Designing a minibinder against an AsnC family transcriptional regulator

The target is an AsnC family transcriptional regulator from Pseudomonadota.

Target sequence: MSAMDEKDRKIINILQKDADITNAALGEQVGLSGPGVHERIKRLKAAGIILGNRLMIDPEKVGRSLLSFVLLKTNGSQKQQQVAQLVKVPEIEEIHSTAGQFSILLKVRTEGPAQMEELYERLYEIPGIDTSETVIVFKSFLDRGTYVPDIAT

Starting binder sequence: GRRRRRLARRMAFQRQIAEQAIAAGPDAIRRAERLLSESLPQLDPDDPDDRAAAEQLRELLRELAERRQ

Predicted complex (target, then binder):
Amino acid sequence: MSAMDEKDRKIINILQKDADITNAALGEQVGLSGPGVHERIKRLKAAGIILGNRLMIDPEKVGRSLLSFVLLKTNGSQKQQQVAQLVKVPEIEEIHSTAGQFSILLKVRTEGPAQMEELYERLYEIPGIDTSETVIVFKSFLDRGTYVPDIAT
Amino acid sequence: GRRRRRLARRMAFQRQIAEQAIAAGPDAIRRAERLLSESLPQLDPDDPDDRAAAEQLRELLRELAERRQ
Repeated sequence: MSAMDEKDRKIINILQKDADITNAALGEQVGLSGPGVHERIKRLKAAGIILGNRLMIDPEKVGRSLLSFVLLKTNGSQKQQQVAQLVKVPEIEEIHSTAGQFSILLKVRTEGPAQMEELYERLYEIPGIDTSETVIVFKSFLDRGTYVPDIAT
Repeated sequence: GRRRRRLARRMAFQRQIAEQAIAAGPDAIRRAERLLSESLPQLDPDDPDDRAAAEQLRELLRELAERRQ
């Protein structure tokens, strides 16, 4: 039933802090050989528990200073086609299906207001996107990975 | 025309930024001031519509500065 033991959970938590750690160094921390760590990581990837690695960057230092959450109200039954078009928009970092009067939630980063206006024009070209509401983020206090307890409960 | 409509929509969004910042307090206001001030250099001083948009943006920045106090 459980896909992960205590060592698997520790491996994940260490990798979330330092994805560049060697298997040997990781093994020293969790009580496994380097090859033992390798086999556990391979299994976790095959099981779809570990999806990959991403570089964490400071968005402001690369000119993407305006973070916004955009709620889209959509018409019709073409959500899959709308999502397929939305995935092509590089300013969008996350796309979520939601309940309520809006059906799609986007996490978006742009350079500023002019680029956000240009983004809205592209979004409204997508068939079935009706209206939007935007929540501007003025400060992010925390952005981190998924919590995995070291010990199963 | 089309450009004038685009400028109007941009200004509406800039007002939304200011409104949300005022509701959120002084730190958000300072953030909005930085975000909006970066829009001024993008406007062409030789274009009459851009000059009008710049005047509106400067007025918005003045309002933010007053509300920060």

Every structure described here, and every gain, loss or lack of change in affinity, is computed rather than measured.

1. What does L35S do, given that Leu35, on the binder's second helix, rests against target Ser65 and Leu66? Result: Predicted affinity decreases, and the starting design remains the running best. The variant cannot be placed reliably on the target, so its contacts are unknown. A small, polar serine probably cannot supply the nonpolar surface that leucine offers target Leu66.

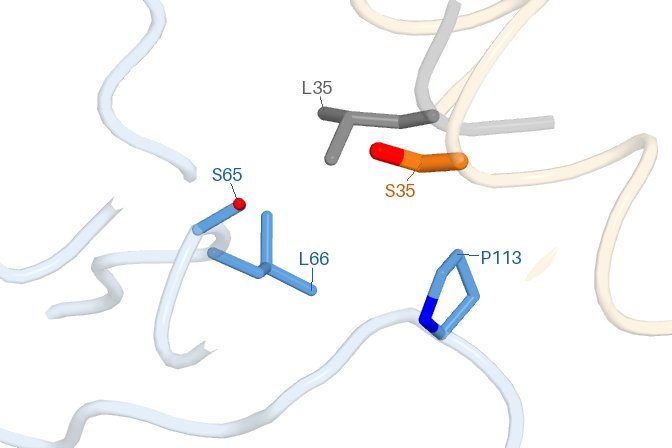
L35S is shown with the old side chain in gray, the new one in orange, and target Ser65, Leu66 and Pro113 in blue. Only one of the repeated predictions is pictured each time, with dashes for its possible hydrogen bonds; the discussion ignores those that don't recur across predictions.

2. Binder Leu57 lies on the third helix and has no lasting contact with the target, so what follows from L57I? Result: The design is predicted to bind more tightly and becomes the running best. Ile57 also stays off the target, but elsewhere binder Arg2 gains a salt bridge to target Glu121, binder Arg9 meets target Tyr120, and binder Gln42 hydrogen bonds to target Gln115. The effect seems indirect, perhaps through a shift in how the helices fit together.

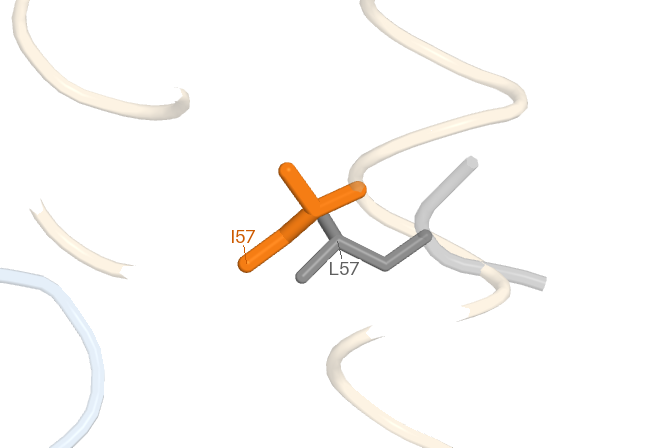
L57I is shown with no target residue near enough to draw.

3. What happens with A53L, which enlarges another third-helix residue that has no regular target partner? Result: Predicted affinity is about the same, and the swap is not kept. Leu53 finds no partner either. Binder Arg10 gains a salt bridge and Leu35 reaches target Pro113, while binder Arg2 and Arg6 lose salt bridges, changes that may cancel out.

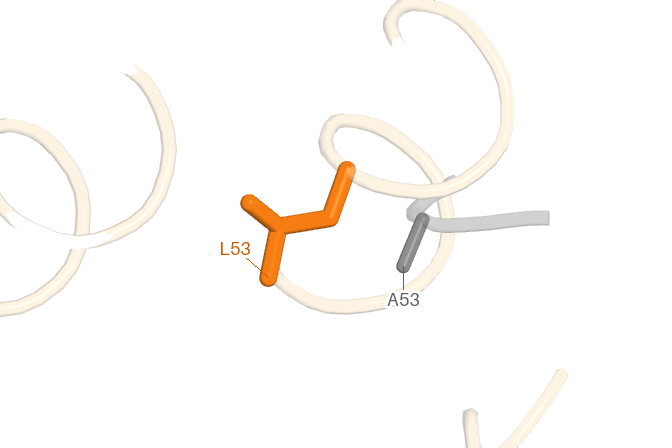
A53L is shown without target residues, as none lies close by.

4. How does the binder respond to R31E/E38P on its second helix? Arg31 forms a salt bridge with target Glu60, hydrogen bonds to the backbone of target Ser65 and lies against target Phe138, while Glu38 has no stable contact. Result: The modelled interaction gets much weaker, and both swaps are dropped. No trustworthy binding arrangement emerges. The reversed charge could repel target Glu60, and proline could disrupt the helix, but this round cannot separate the two.

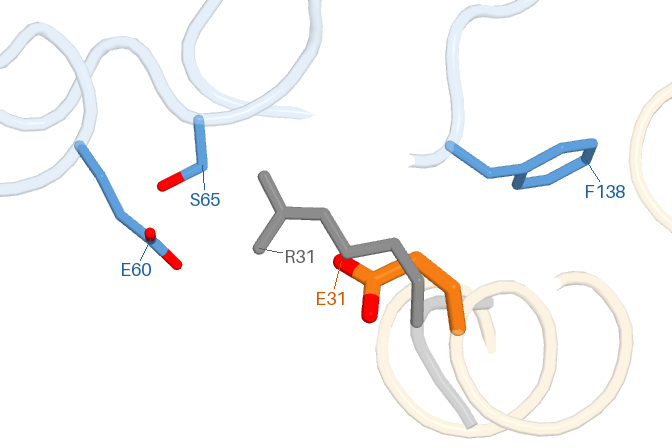
R31E is shown beside target Glu60, Ser65 and Phe138.

5. What comes of R9A/F13Y on the first helix? Binder Arg9 pairs with target Glu117 and Glu121 and touches Tyr120 and Tyr124, while binder Phe13 sits among target Leu66, Pro113, Met116, Tyr120, Thr134 and Ile136. Result: Predicted affinity is lower, so the running best stands. The complex is too uncertain to read contacts from. Removing a positive charge near the glutamates, putting a hydroxyl into a largely nonpolar pocket, or both could be responsible.

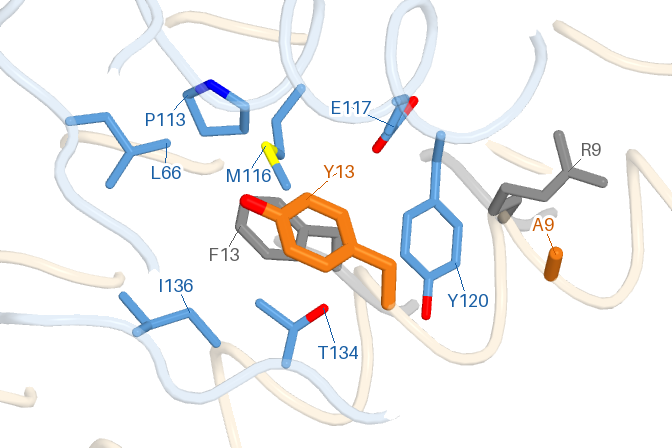
R9A/F13Y is shown with target residues including Leu66, Met116, Glu117, Tyr120 and Ile136.

6. Binder Gln16, on the first helix, hydrogen bonds to the backbone of target Thr134 and leans on Ile136, while binder Glu38 has no steady partner. What does Q16A/E38D change? Result: Predicted affinity hardly moves, and the pair is set aside. Ala16 only grazes target Ile136, and binder Arg2 and Arg9 lose some contacts. The glutamine's hydrogen bond appears dispensable, although compensation by Asp38 cannot be excluded.

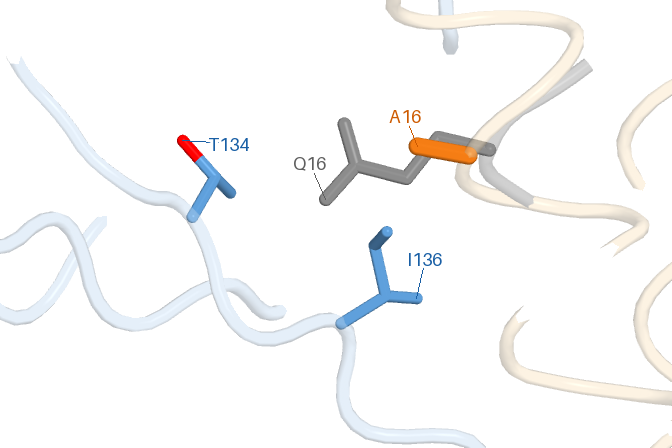
Q16A is shown next to target Thr134 and Ile136.

7. What is the effect of S39R, at a second-helix position where serine just brushes target Pro113? Result: Predicted affinity increases greatly, and S39R joins L57I in the running best. Arg39 lies against target Ala114 and forms a salt bridge with target Glu117. Binder Arg10 also pairs with that glutamate as binder Arg6 leaves it, binder Leu35 reaches target Pro113, and binder Arg2 loses its salt bridge. The long, positive side chain probably helps by reaching a negative charge that serine cannot.

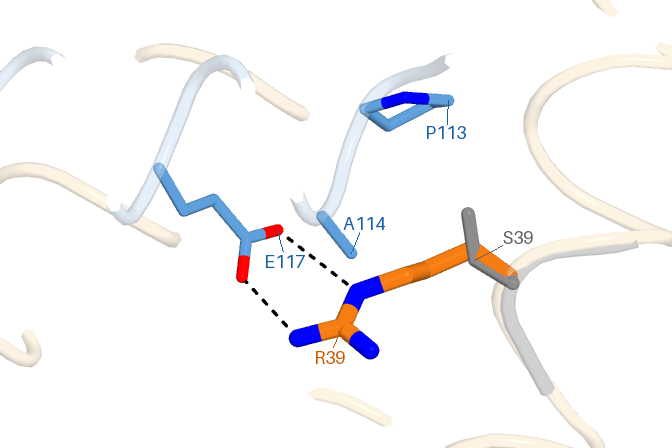
S39R is shown with target Pro113, Ala114 and Glu117, with the old binder overlaid on the new pose.

8. In the running best, binder Gln14 on the first helix only skims target Glu117, and binder Gln16 now makes just glancing contact with target Tyr120, Thr134 and Ile136. How does Q14H/Q16A fare? Result: The modelled interaction gets stronger, and both swaps are carried forward. His14 sits against target Glu117 and hydrogen bonds to it, while Ala16 scarcely meets target Ile136. The new hydrogen bond is a plausible explanation, but neither swap is tested alone, so the credit belongs to the pair.

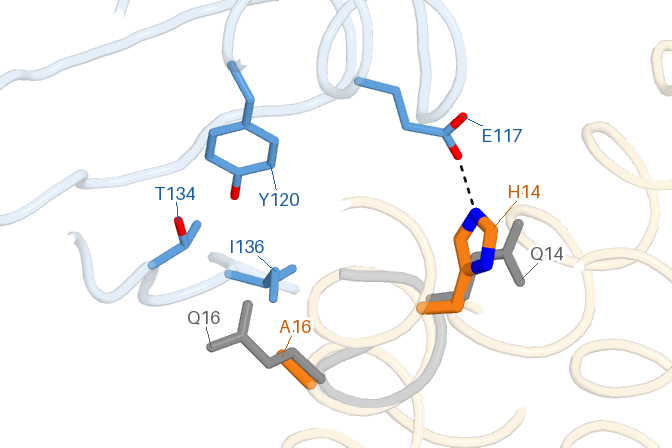
Q14H/Q16A is shown with target Glu117, Tyr120, Thr134 and Ile136.

9. What happens when F13N replaces the binder ring that nestles among target Pro113, Met116, Tyr120 and Ile136? Result: The variant is predicted to bind far more weakly and is discarded. Of those partners, Asn13 keeps only Tyr120. Binder His14 also loses its packing against target Glu117, as does binder Arg39 against target Pro113. A short, polar amide likely leaves this hydrophobic pocket poorly filled.

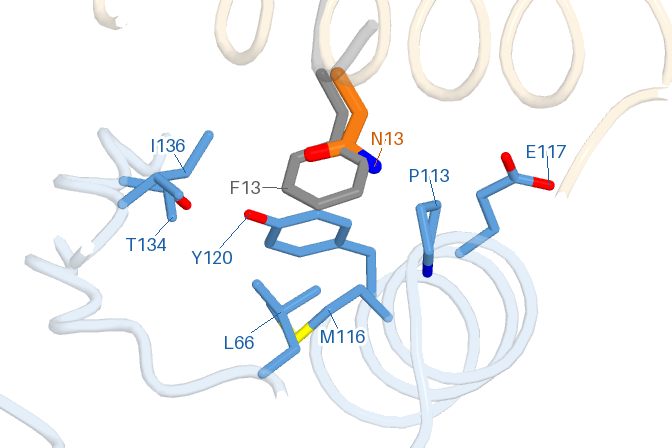
F13N is shown among target residues including Pro113, Met116, Tyr120 and Ile136.

10. Binder Arg9 now rests only on target Tyr124, so what does R9Y bring? Result: Predicted affinity decreases, and arginine stays. Tyr9 touches target Tyr120, Glu121 and Tyr124, and binder Arg2 gains a salt bridge to target Glu125, so the contacts do not explain the decline. One possibility is that a positive charge near this acidic stretch helps even without a steady salt bridge.

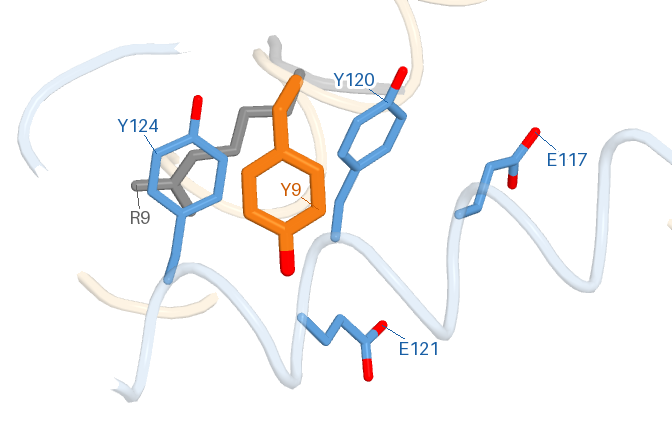
R9Y is shown alongside target Glu117, Tyr120, Glu121 and Tyr124.

11. Where does F13G/R31N lead? Binder Phe13 occupies the pocket described in round 9, and binder Arg31 contacts target Phe138 and the backbone of Ser65. Result: Predicted affinity is much lower, and neither swap is retained. Gly13 makes no consistent contact, and binder His14 no longer packs against target Glu117. Asn31 still touches target Phe138 and now hydrogen bonds to its backbone. An emptied pocket would agree with round 9, though the change at position 31 may contribute too.

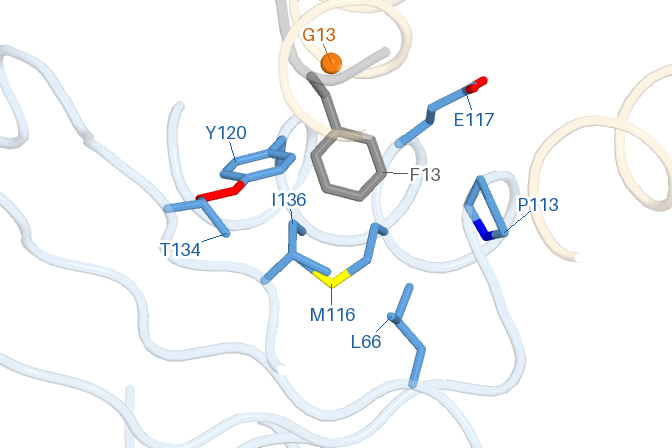
F13G is shown with target residues including Pro113, Met116, Tyr120 and Ile136.

12. On the second helix, binder Ala28 sits against target Phe138, while binder Arg39 lies across target Pro113 and Ala114 and pairs with Glu117. What does A28V/R39W do? Result: There is a large decrease in predicted affinity, and the running best is unchanged. The binder's placement is too doubtful to assign contacts. Tryptophan cannot form the salt bridge, and valine may crowd target Phe138, but their shares of the loss are unknown.

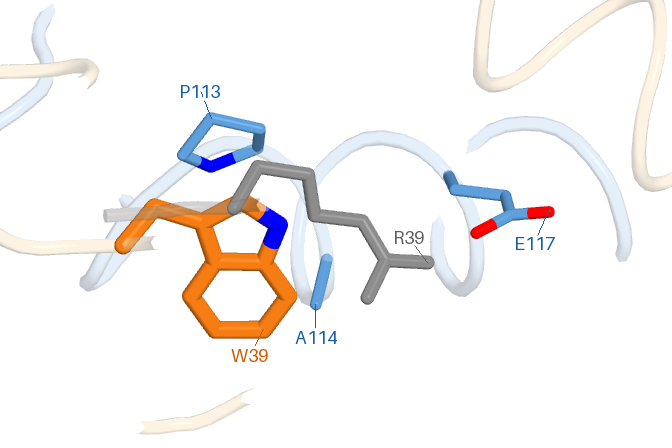
R39W is shown near target Pro113, Ala114 and Glu117.

13. How does R6H affect the first helix, where binder Arg6 lies along target Glu121 and forms a salt bridge with it? Result: The design is predicted to bind about as tightly as before, and the swap is not adopted. His6 keeps touching target Glu121 without the salt bridge, and binder Phe13 adds contact with target Thr134. This particular charge pair seems to matter little.

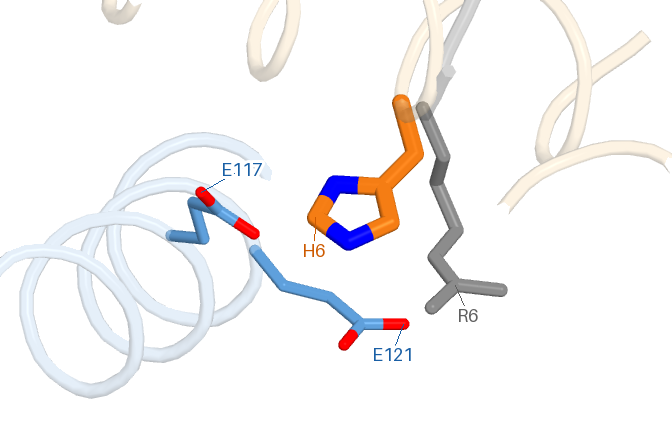
R6H is shown with target Glu117 and Glu121.

14. Binder Ala24, on the first helix, is only just within reach of target Phe138, so what follows from A24I? Result: The modelled interaction stays about level, and alanine remains. Ile24 settles against target Phe138, and binder Phe13 again meets target Thr134. The larger side chain evidently fits, but extra nonpolar contact here appears to add little.

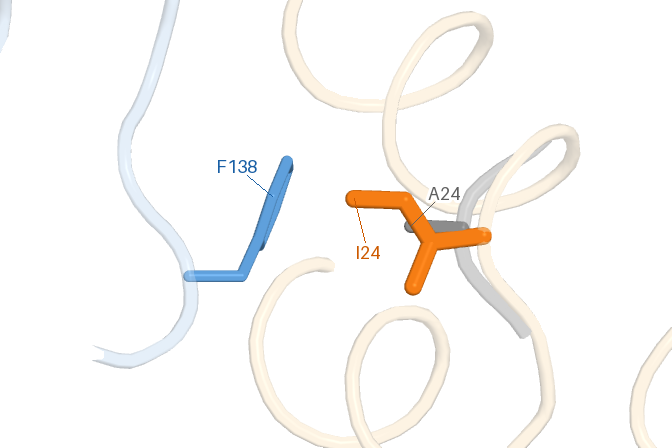
A24I is shown beside target Phe138.

15. What is the outcome of A16H/R31N, when binder Ala16 lightly touches target Ile136 and binder Arg31 holds the backbone of target Ser65 while resting on Phe138? Result: Predicted affinity decreases sharply, and the pair is rejected. His16 hydrogen bonds to the backbone of target Thr134, while Asn31 keeps target Phe138 but lacks the bond to Ser65. Both rounds containing R31N go badly, yet neither isolates it, and the bulkier histidine could also carry a cost.

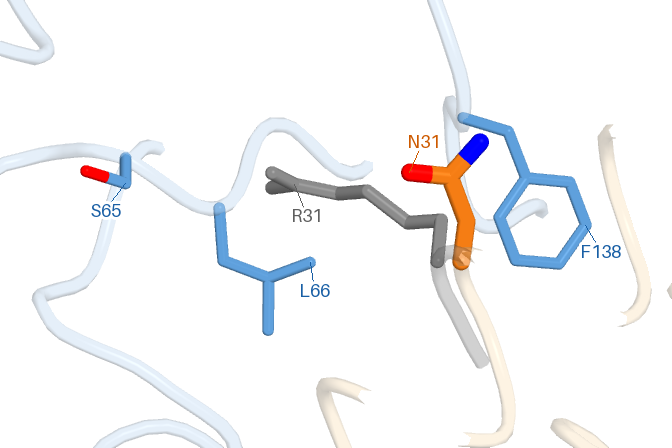
R31N is shown with target Ser65, Leu66 and Phe138.

16. What happens when R39E reverses the charge of the binder residue that covers target Pro113 and Ala114 and pairs with Glu117? Result: The design is predicted to bind much more weakly, so Arg39 stays. Glu39 retains only the contact with target Ala114. Binder His14 loses its packing against target Glu117, although binder Phe13 gains target Leu66. Trading attraction to Glu117 for repulsion is the likely cause, in line with round 7.

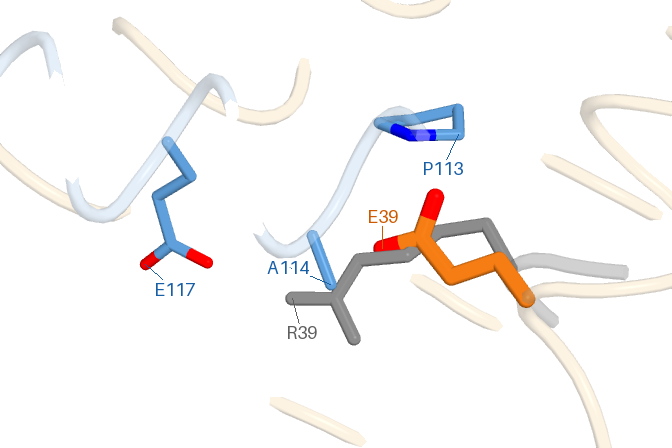
R39E is shown next to target Pro113, Ala114 and Glu117.

17. What does R9A do by itself, shortening the binder side chain that leans on target Tyr124? Result: Predicted affinity is lower, and the swap is left behind. Ala9 still meets target Tyr124, now joined by binder Arg5. Binder Phe13 gains target Thr134, while binder Leu35 loses target Leu66. Since tyrosine and alanine both fall short while keeping the Tyr124 contact, the missing positive charge is a reasonable shared explanation.

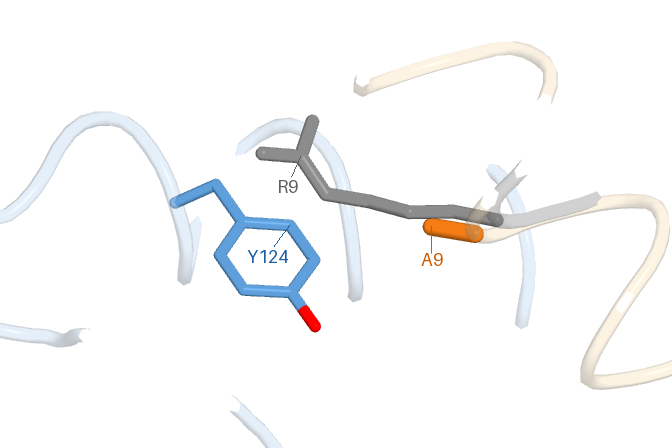
R9A is shown with target Tyr124.

The best design overall comes from round 8. It carries Q14H/Q16A/S39R/L57I and is predicted to bind far more tightly than the starting design, with a confidently modelled interface.

Final binder sequence: GRRRRRLARRMAFHRAIAEQAIAAGPDAIRRAERLLSERLPQLDPDDPDDRAAAEQIRELLRELAERRQ

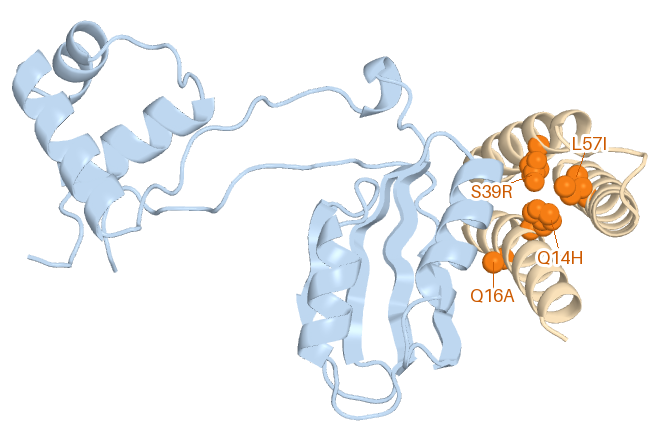
The whole final complex is shown with the target in pale blue, the binder in pale orange and the side chains of Q14H/Q16A/S39R/L57I as orange spheres.

The predictions favor a binder that fills a hydrophobic pocket and sets positive charge beside it. Binder position 13 suits phenylalanine, whose ring sits among target Pro113, Met116, Tyr120 and Ile136, and position 35 suits a nonpolar side chain such as leucine against target Leu66 and Pro113. Target Glu117 is the main polar partner, engaged by binder Arg39, Arg10 and His14, with the clearest evidence supporting arginine at 39. Arginine is also preferred at binder position 9, and isoleucine at 57 appears to help indirectly.

Around target Ile136 and Phe138, the modelled interface uses binder Ile17, the small Ala21 and Ala28, and hydrogen bonds from binder Gln20 and Arg31 to the target backbone, though none of these is varied alone. Histidine at binder position 6 and isoleucine at 24 are tolerated, and alanine suffices at 16. The predictions argue against small or polar replacements at 13 and 35, a negative charge at 39, and giving up the arginine at 9. Replacing Arg31 also calls for caution, since every pair of swaps that does so has much lower predicted affinity.